Researcher: The target is the allosteric (dimerisation) domain of a 2-isopropylmalate synthase LeuA protein from a Tissierellia bacterium: MSIDTVKRDYESMERDIERLDSIMSCKFVVDGDEVKEIHIVSNGTRPPKQISRDVQSVLIATYESYIDHKIISIAELPGGELSKRTSRLKIERISYEERGKKTSVEVALADESKIYESSTTGINTNRNVERMLVKTVLENVEKSLGIQDRFILEEVKTVDLSSSNGVVIVVLVYITEEQEKRLCGSSLIEGDYRRAVVKATLDALNRIIIR

The starting nanobody is: EVQLQASGGGLVQAGGSLRLSCAASGRSLSFDPMAWFRQAPGKEREFVTAIWGPRNYTSYTDSVKGRFTISRDNAKNTVYLEMNSLKPEDTAVYYCATNVTYRDGSPDDPSAYDYWGQGTQVTVSS

A model of the two together, with the target as the first chain:
């Protein structure tokens, strides 16, 4: 078996893998006739475990090559390829239930076809409740996008304008492989503080999650 | 589960003052909005004032601005309405209401509120 034949086989494997959804590049690291590592760059639209499974399936089905998942290294480009939404989520419901020193915050967000619901339970202080409202919105939005742990709450702040008027400001961090991106949103407080916190959070998110 | 008890109404001469109370049970109101509405005989229920937490922002309908003051005592779980310079036009049953579960809607619309007190009569004689 010639060295040229082995090299062409690996290049064919790389090209076949690169045809898979969400894979931008694939490179084999080979030592002699042994594959030491497989380096994959992903656009971040599919989970690494699913990508790894698909890579193994292609290699088995086409080349009868059995590769341990441990040698597959997947680097996601900075999570900039969200499966973005075409319509904004609207507030369906916000509720708040006290049980002793703890409280549960529930938020329901909806589009034309589906309702996303989440709840957070924690210690019942005003500051903690407003942070729980934000976190519950983040959980709902992440459900709607099929992602997890990409948006982190940095700060919730209220700025008084008058005795009858204020603004909620929310700062989030969107986490990517290359960097962290800060997002800022705001909402006037018009008759319900809980609504304003949720609206400010959605305002921050919509700049990046809506087409 | 939430119960609201409105009290403090009565008969008063024009130019007089009254203080209404709305005591809540079954839930702390620190984040929930609380509103006063009133209904005169033969008229629809109308918005008077609201307070919402935790910063106690307030809003008033134009006809009561400068005369009525809403306030809240979280320790007693009670909202107050101080009514000064009362006019015969203020004669109505006054209802307190809260929005325990937020749904999209105008805070001036009675349908935005899911729990209501039974009301207290205010009568202002000329």
């Amino acid at each position: 078996m010639s060295i040229d034949t082995v090299k062409r086989d690996y290049e064919s494997m790389e090209r076949d893998i690169e045809r898979l959804d969400s894979i931008m590049s694939c490179k084999f690291v080979v030592d002699g006739d042994e594959v030491k590592e497989i380096h994959i760059v992903s656009n971040g639209t599919r989970p690494p475990k699913q990508i790894s499974r698909d890579v193994q399936s292609v290699l088995i089905a086409t080349y009868e090559s059995y590769i341990d998942h441990k040698i597959i290294s997947i680097a996601e480009l900075p999570g900039g390829e969200l499966s973005k939404r075409t319509s904004r989520l609207k507030i369906e419901r916000i509720s708040y239930e006290e049980r002793g020193k703890k409280t549960s915050v529930e938020v329901a967000l909806a589009d034309e076809s589906k309702i996303y619901e989440s709840s957070t339970t924690g210690i019942n202080t005003n500051r903690n409740v407003e942070r729980m409202l934000v976190k519950t919105v983040l959980e709902n939005v992440e459900k709607s996008l099929g992602i997890q742990d990409r948006f982190i709450l940095e700060e919730v702040k209220t700025v008084d304008l008058s005795s009858s008027n204020g603004v909620v400001i929310v700062v989030l961090v969107y986490i990517t492989e290359e960097q962290e991106k800060r997002l800022c949103g705001s909402s006037l407080i018009e008759g319900d503080y809980r609504r304003a916190v949720v609206k400010a959070t959605l305002d921050a998110l919509n700049r990046i999650i809506i087409r | 589960e939430v119960q609201l008890q409105a009290s403090g109404g009565g008969l008063v001469q024009a130019g007089g003052s009254l203080r209404l109370s709305c005591a809540a049970s079954g839930r702390s109101l620190s984040f929930d909005p609380m509103a006063w509405f009133r209904q005169a005989p033969g008229k629809e229920r109308e918005f008077v004032t609201a307070i919402w937490g935790p910063r106690n922002y307030t809003s008033y309908t134009d006809s009561v601005k400068g005369r009525f003051t809403i306030s809240r005592d979280n320790a007693k779980n009670t909202v107050y309405l101080e009514m000064n310079s009362l006019k015969p036009e203020d004669t109505a049953v006054y209802y307190c209401a809260t929005n325990v579960t937020y749904r999209d809607g105008s805070p001036d619309d009675p349908s935005a509120y899911d729990y209501w007190g039974q009301g207290t009569q205010v009568t202002v004689s000329s």

Numbering is sequential along each chain, not an antibody scheme. Where does the nanobody sit?

Modeller: Across the target's I91–E98 strand, the helices carrying N126 and Y193–R195, and the I189–D192 loop, with CDR2 reaching toward D160 and N165. All structures and binding effects here are computed, not measured.

Researcher: What does N99->Q in CDR3 do?

Modeller: It is expected to help, and this mutant becomes the parent sequence. Either residue hydrogen-bonds to target R194 through its backbone, so the contacts don't explain why the longer amide does better.

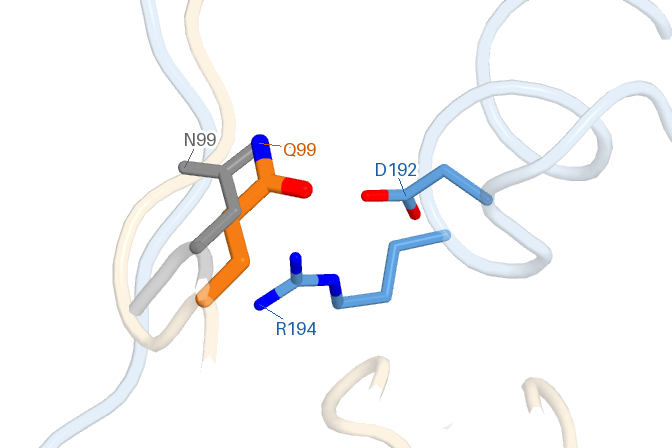
N99->Q near target D192 and R194, with the old side chain gray, the new one orange and target residues blue. Throughout, dashed lines are the polar contacts of just the one model drawn; the text goes by what most predictions agree on, which may be fewer bonds.

Researcher: And P33->R/G53->A/V100->Y/P107->V, across all three CDRs?

Modeller: A predicted loss. The prolines at 33 and 107 rested against target D192 and G191, and their replacements find no lasting contact. Position 53 still grazes target Y193, position 100 keeps its backbone bond to R194, and the pose shifts. The rigid prolines may help seat the nanobody, but no change is tested separately.

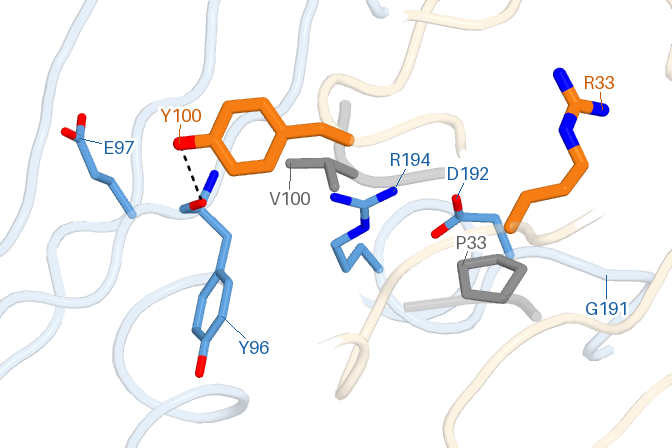
V100->Y and P33->R with target Y96, G191, D192 and R194.

Researcher: What about Y102->Q in CDR3?

Modeller: It is predicted to diminish binding greatly, leaving no reliable pose. The tyrosine lay against target I91, I94, D192 and R195, pairing backbones with I94 and hydrogen-bonding to R195. Glutamine can form hydrogen bonds, but probably cannot replace a broad ring against those isoleucines.

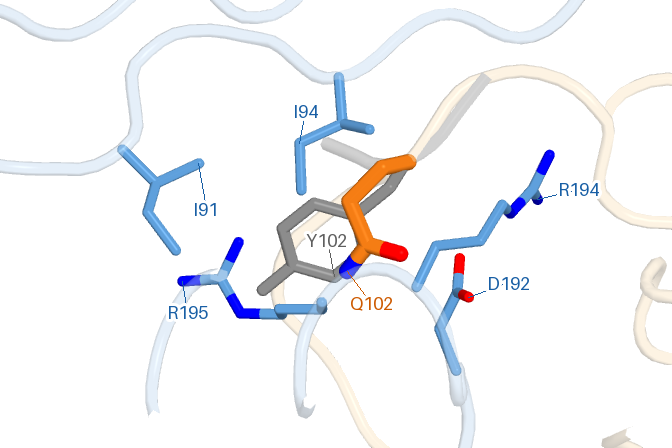
Y102->Q with target I91, I94, D192 and R195.

Researcher: Suppose we take R27->L/Y102->R?

Modeller: The calculation strongly disfavors it and cannot place the nanobody with confidence. In CDR1, leucine lacks the group with which R27 bonded to the backbone of target Y96. Arginine at 102 removes the ring again and would bring positive charge near target R195. Losing the tyrosine may be enough, given the previous mutant.

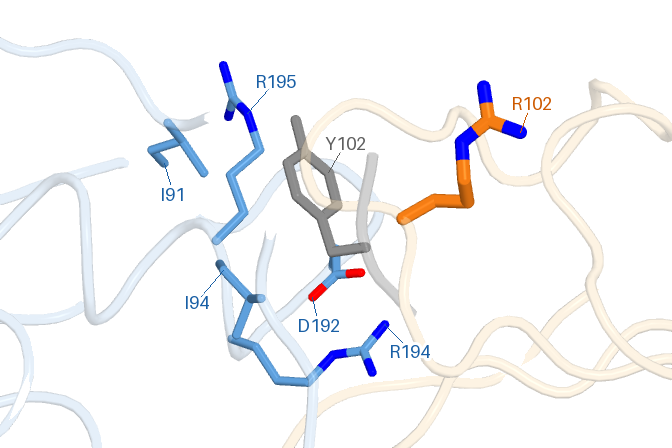
Y102->R laid onto the parent's pose, with target I91, I94 and R195.

Researcher: How does S30->M/V100->A fare?

Modeller: The prediction is essentially unchanged, so the parent sequence stays. In CDR1, position 30 trades a hydrogen bond with target N126 for packing against it. Position 100 reaches target R194 through its backbone, which alanine does equally well.

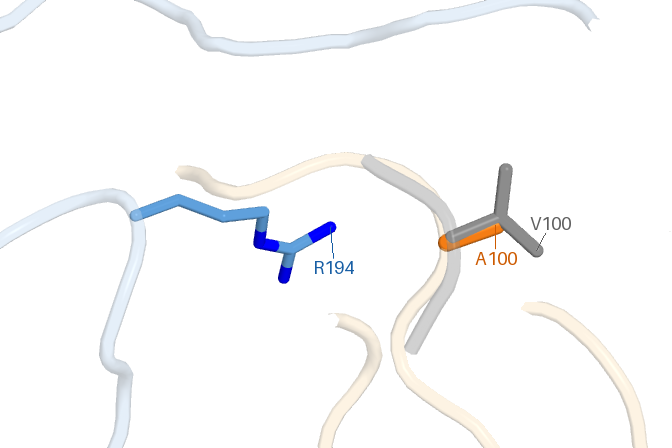
V100->A beside target R194.

Researcher: And R27->Y/F31->H, both in CDR1?

Modeller: A large predicted loss, with no dependable pose. F31 nestled among target Y96, N126, V129, E130, Y193 and R194. The smaller, more polar histidine may fill that space poorly, but R27's bond to Y96 is also at stake, so the cause is unresolved.

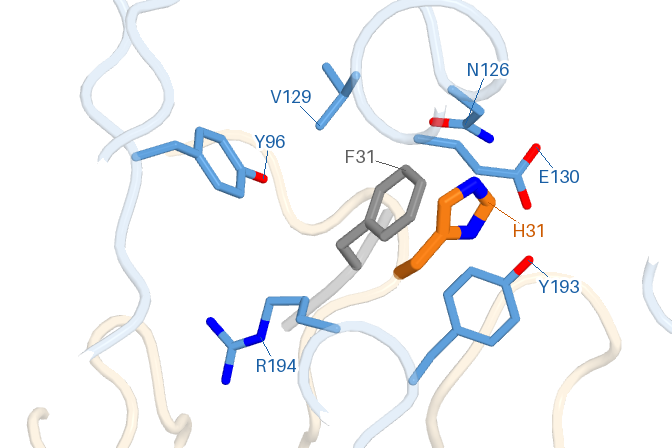
F31->H laid onto the parent's pose, with target Y96, N126, V129 and Y193.

Researcher: What happens with F31->R/D32->A/P54->G/Y57->W?

Modeller: It is expected to hurt badly, and the pose becomes uncertain. Besides replacing the ring at 31, it removes D32's salt bridge with target R194. In CDR2, flexible glycine replaces a proline resting on target Y193, and position 57 loses the hydroxyl suited to bonding with target D160. Any of these could contribute.

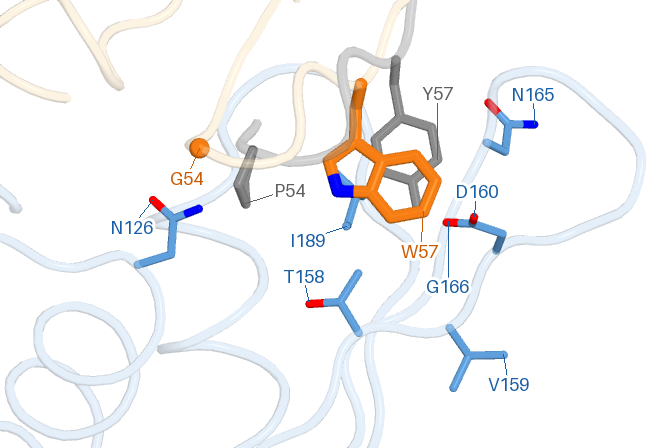
Y57->W and P54->G with target N126, D160, N165 and I189.

Researcher: What about T101->L alone?

Modeller: Binding is predicted to fall sharply, with no credible pose. This CDR3 threonine lies against R93 and S95 on the target strand. Leucine may be too bulky there, or may disturb the neighboring backbone pairing of nanobody Y102.

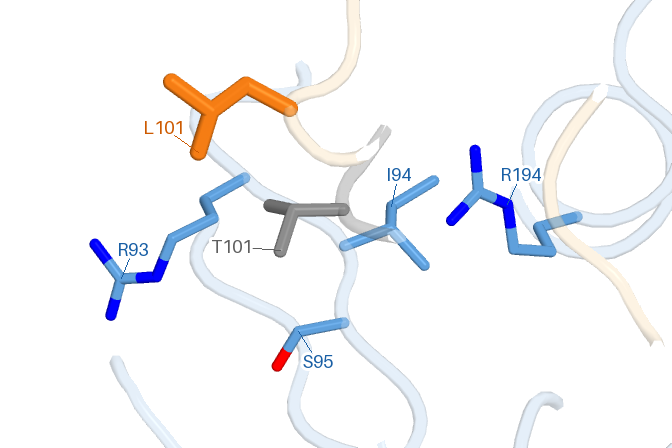
T101->L with target R93, I94 and S95.

Researcher: And R27->P/S30->T/Y57->L/R103->Y?

Modeller: Heavily disfavored by the calculation, which finds no convincing placement. Removing R103 should ease repulsion from target R93. However, proline at 27 and leucine at 57 lack the groups that bonded to target Y96 and D160, and threonine might alter position 30's bond to N126. Their effects can't be separated.

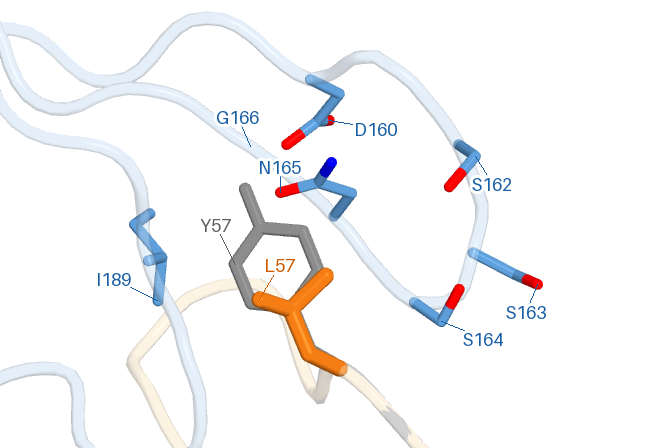
Y57->L laid onto the parent's pose, with target D160, N165 and I189.

Researcher: What does F31->R do by itself?

Modeller: It is predicted to make little difference and is not kept. Arginine still lies along target Y96, N126 and V129. It gives up E130, Y193 and R194, but gains a salt bridge with E98 and hydrogen bonds to N124 and N126. Polar contacts apparently offset the lost packing, so this change alone doesn't explain the earlier loss involving it.

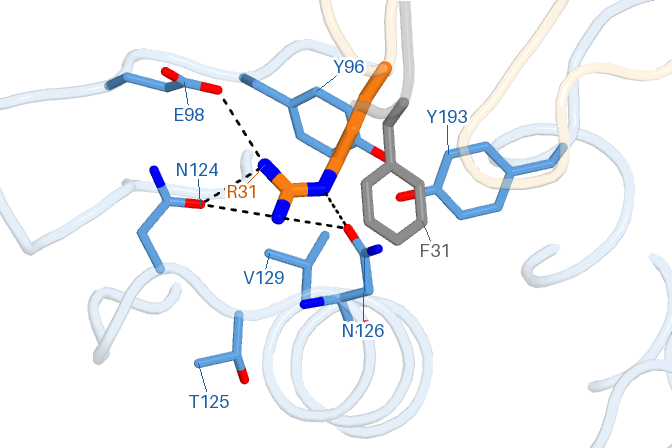
F31->R with target Y96, E98, N124 and N126.

Researcher: How about F31->W/W52->L?

Modeller: A predicted gain, making this the parent sequence. W31 keeps the phenylalanine's contacts, extends to target L133 and hydrogen-bonds to N126. In CDR2, L52 retains target G191 but lets go of D192. The larger ring at 31, with its NH donor, is the likelier source of the gain, though it isn't tested alone.

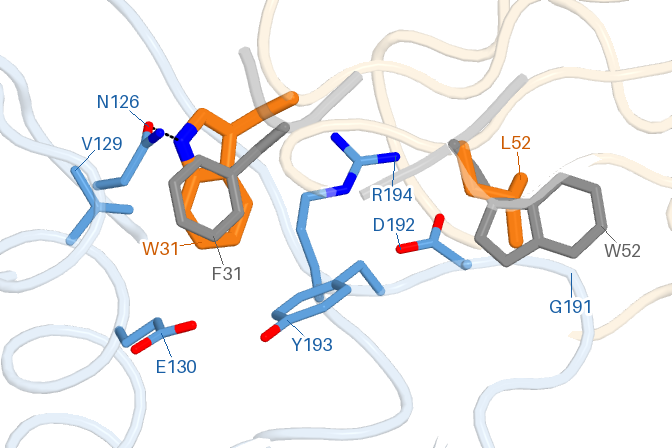
F31->W and W52->L with target N126, V129, G191 and D192.

Researcher: And P54->Y/Y57->T, both in CDR2?

Modeller: This is expected to hurt severely, and no pose is trustworthy. P54 fitted against target N126 and Y193, where tyrosine may be too large. Threonine is probably too short to cover target N165 and I189 or reach D160 as Y57 did.

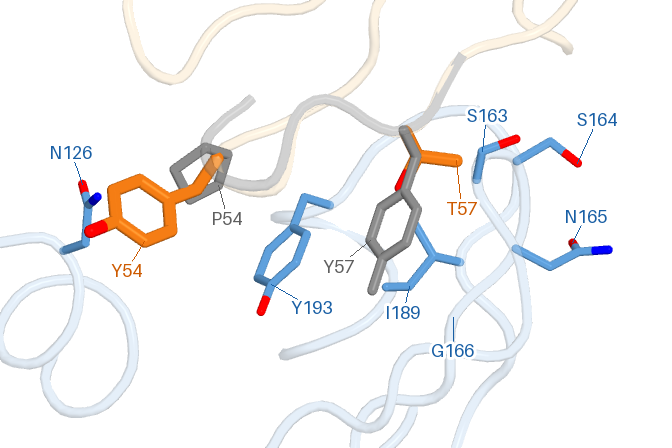
Y57->T and P54->Y laid onto the parent's pose, with target N126, N165, I189 and Y193.

Researcher: What about L52->Y/Y57->W/D104->G/D108->Y?

Modeller: It is predicted to boost binding and becomes the parent sequence. Where leucine touched only target G191, Y52 spreads over I189–D192 and hydrogen-bonds to N165 and the G191 backbone. W57 gives up target D160 but keeps N165 and I189, adding T158 and Y193. Positions 104 and 108 in CDR3 make no persistent contact before or after. The richer CDR2 contacts are a plausible explanation, though removing the negative charges could also matter.

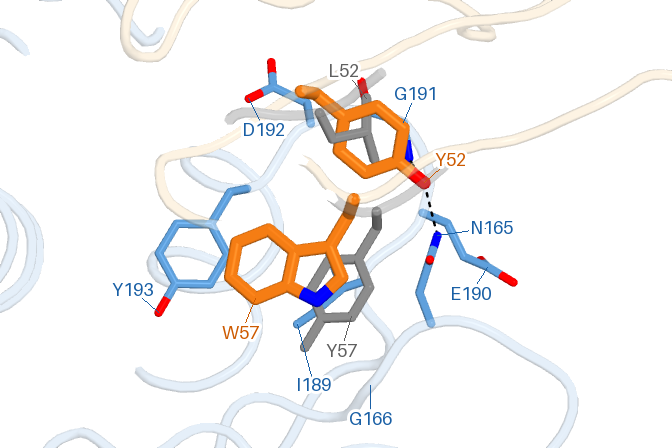
Y57->W and L52->Y with target N165, I189, G191 and Y193.

Researcher: And Y52->W/W57->Y/Q99->N/G104->D, restoring starting residues at those positions?

Modeller: The calculation disfavors it. W52 touches only target G191, without the tyrosine's hydrogen bonds. Y57 regains target D160 but loses T158 and Y193. N99 keeps the backbone bond to R194, and D104 just brushes I91. That fits the CDR2 explanation, but undoing the helpful change at 99 may contribute too.

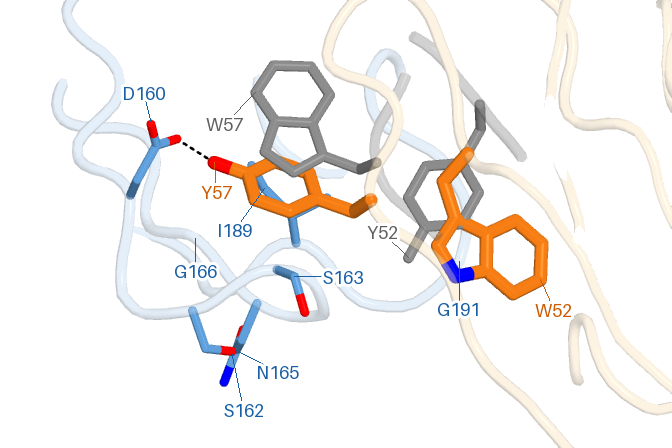
W57->Y and Y52->W with target D160, N165, I189 and G191.

Researcher: What does P54->A/R103->G do?

Modeller: It brings a large predicted loss, with no well-defined pose. P54 sat against target N126 and Y193, while R103 lay against R93 despite their like charges. Both replacements shrink the contact surface and may loosen their loops, so either could be responsible.

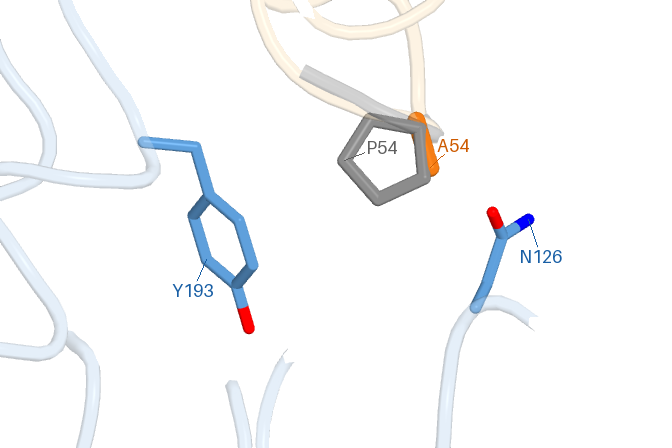
P54->A laid onto the parent's pose, with target N126 and Y193.

Researcher: Which design comes out best overall?

Modeller: The current parent sequence, carrying F31->W/W52->Y/Y57->W/N99->Q/D104->G/D108->Y. It is predicted to bind far better than the start, with a confidently modelled interface: EVQLQASGGGLVQAGGSLRLSCAASGRSLSWDPMAWFRQAPGKEREFVTAIYGPRNWTSYTDSVKGRFTISRDNAKNTVYLEMNSLKPEDTAVYYCATQVTYRGGSPYDPSAYDYWGQGTQVTVSS

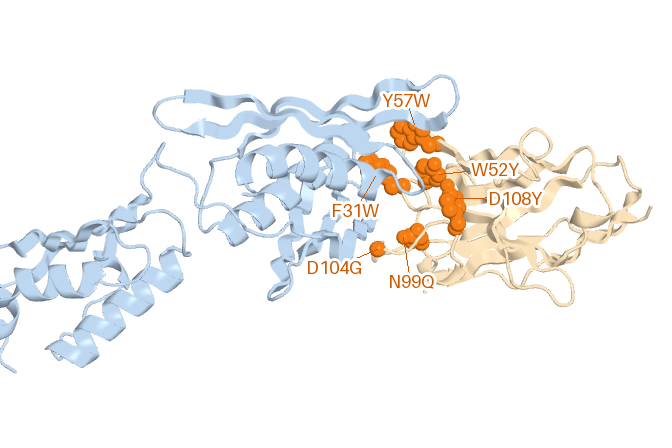
The final complex, with the target pale blue, the nanobody pale orange and side chains that differ from the start as orange spheres.

Researcher: So what does this target want from a binder?

Modeller: The predictions favor aromatic side chains that can also hydrogen-bond. On the nanobody, that means Y102 against target I91, I94 and R195, W31 between the helices, and Y52 over the I189–D192 loop, accompanied by W57 against I189 and Y193. Only Y102 is singled out by a lone change; arginine at 31 does about as well as phenylalanine.

They also favor glutamine at 99 and compact threonine at 101. Position 100 works through its backbone, while acidic D32 complements target R194.

The clearest changes to avoid are Y102->Q and T101->L. Replacing R27, P54 or R103, or shrinking position 57, always accompanies a large predicted loss, but only alongside other changes, so keeping those side chains is a precaution rather than an established requirement.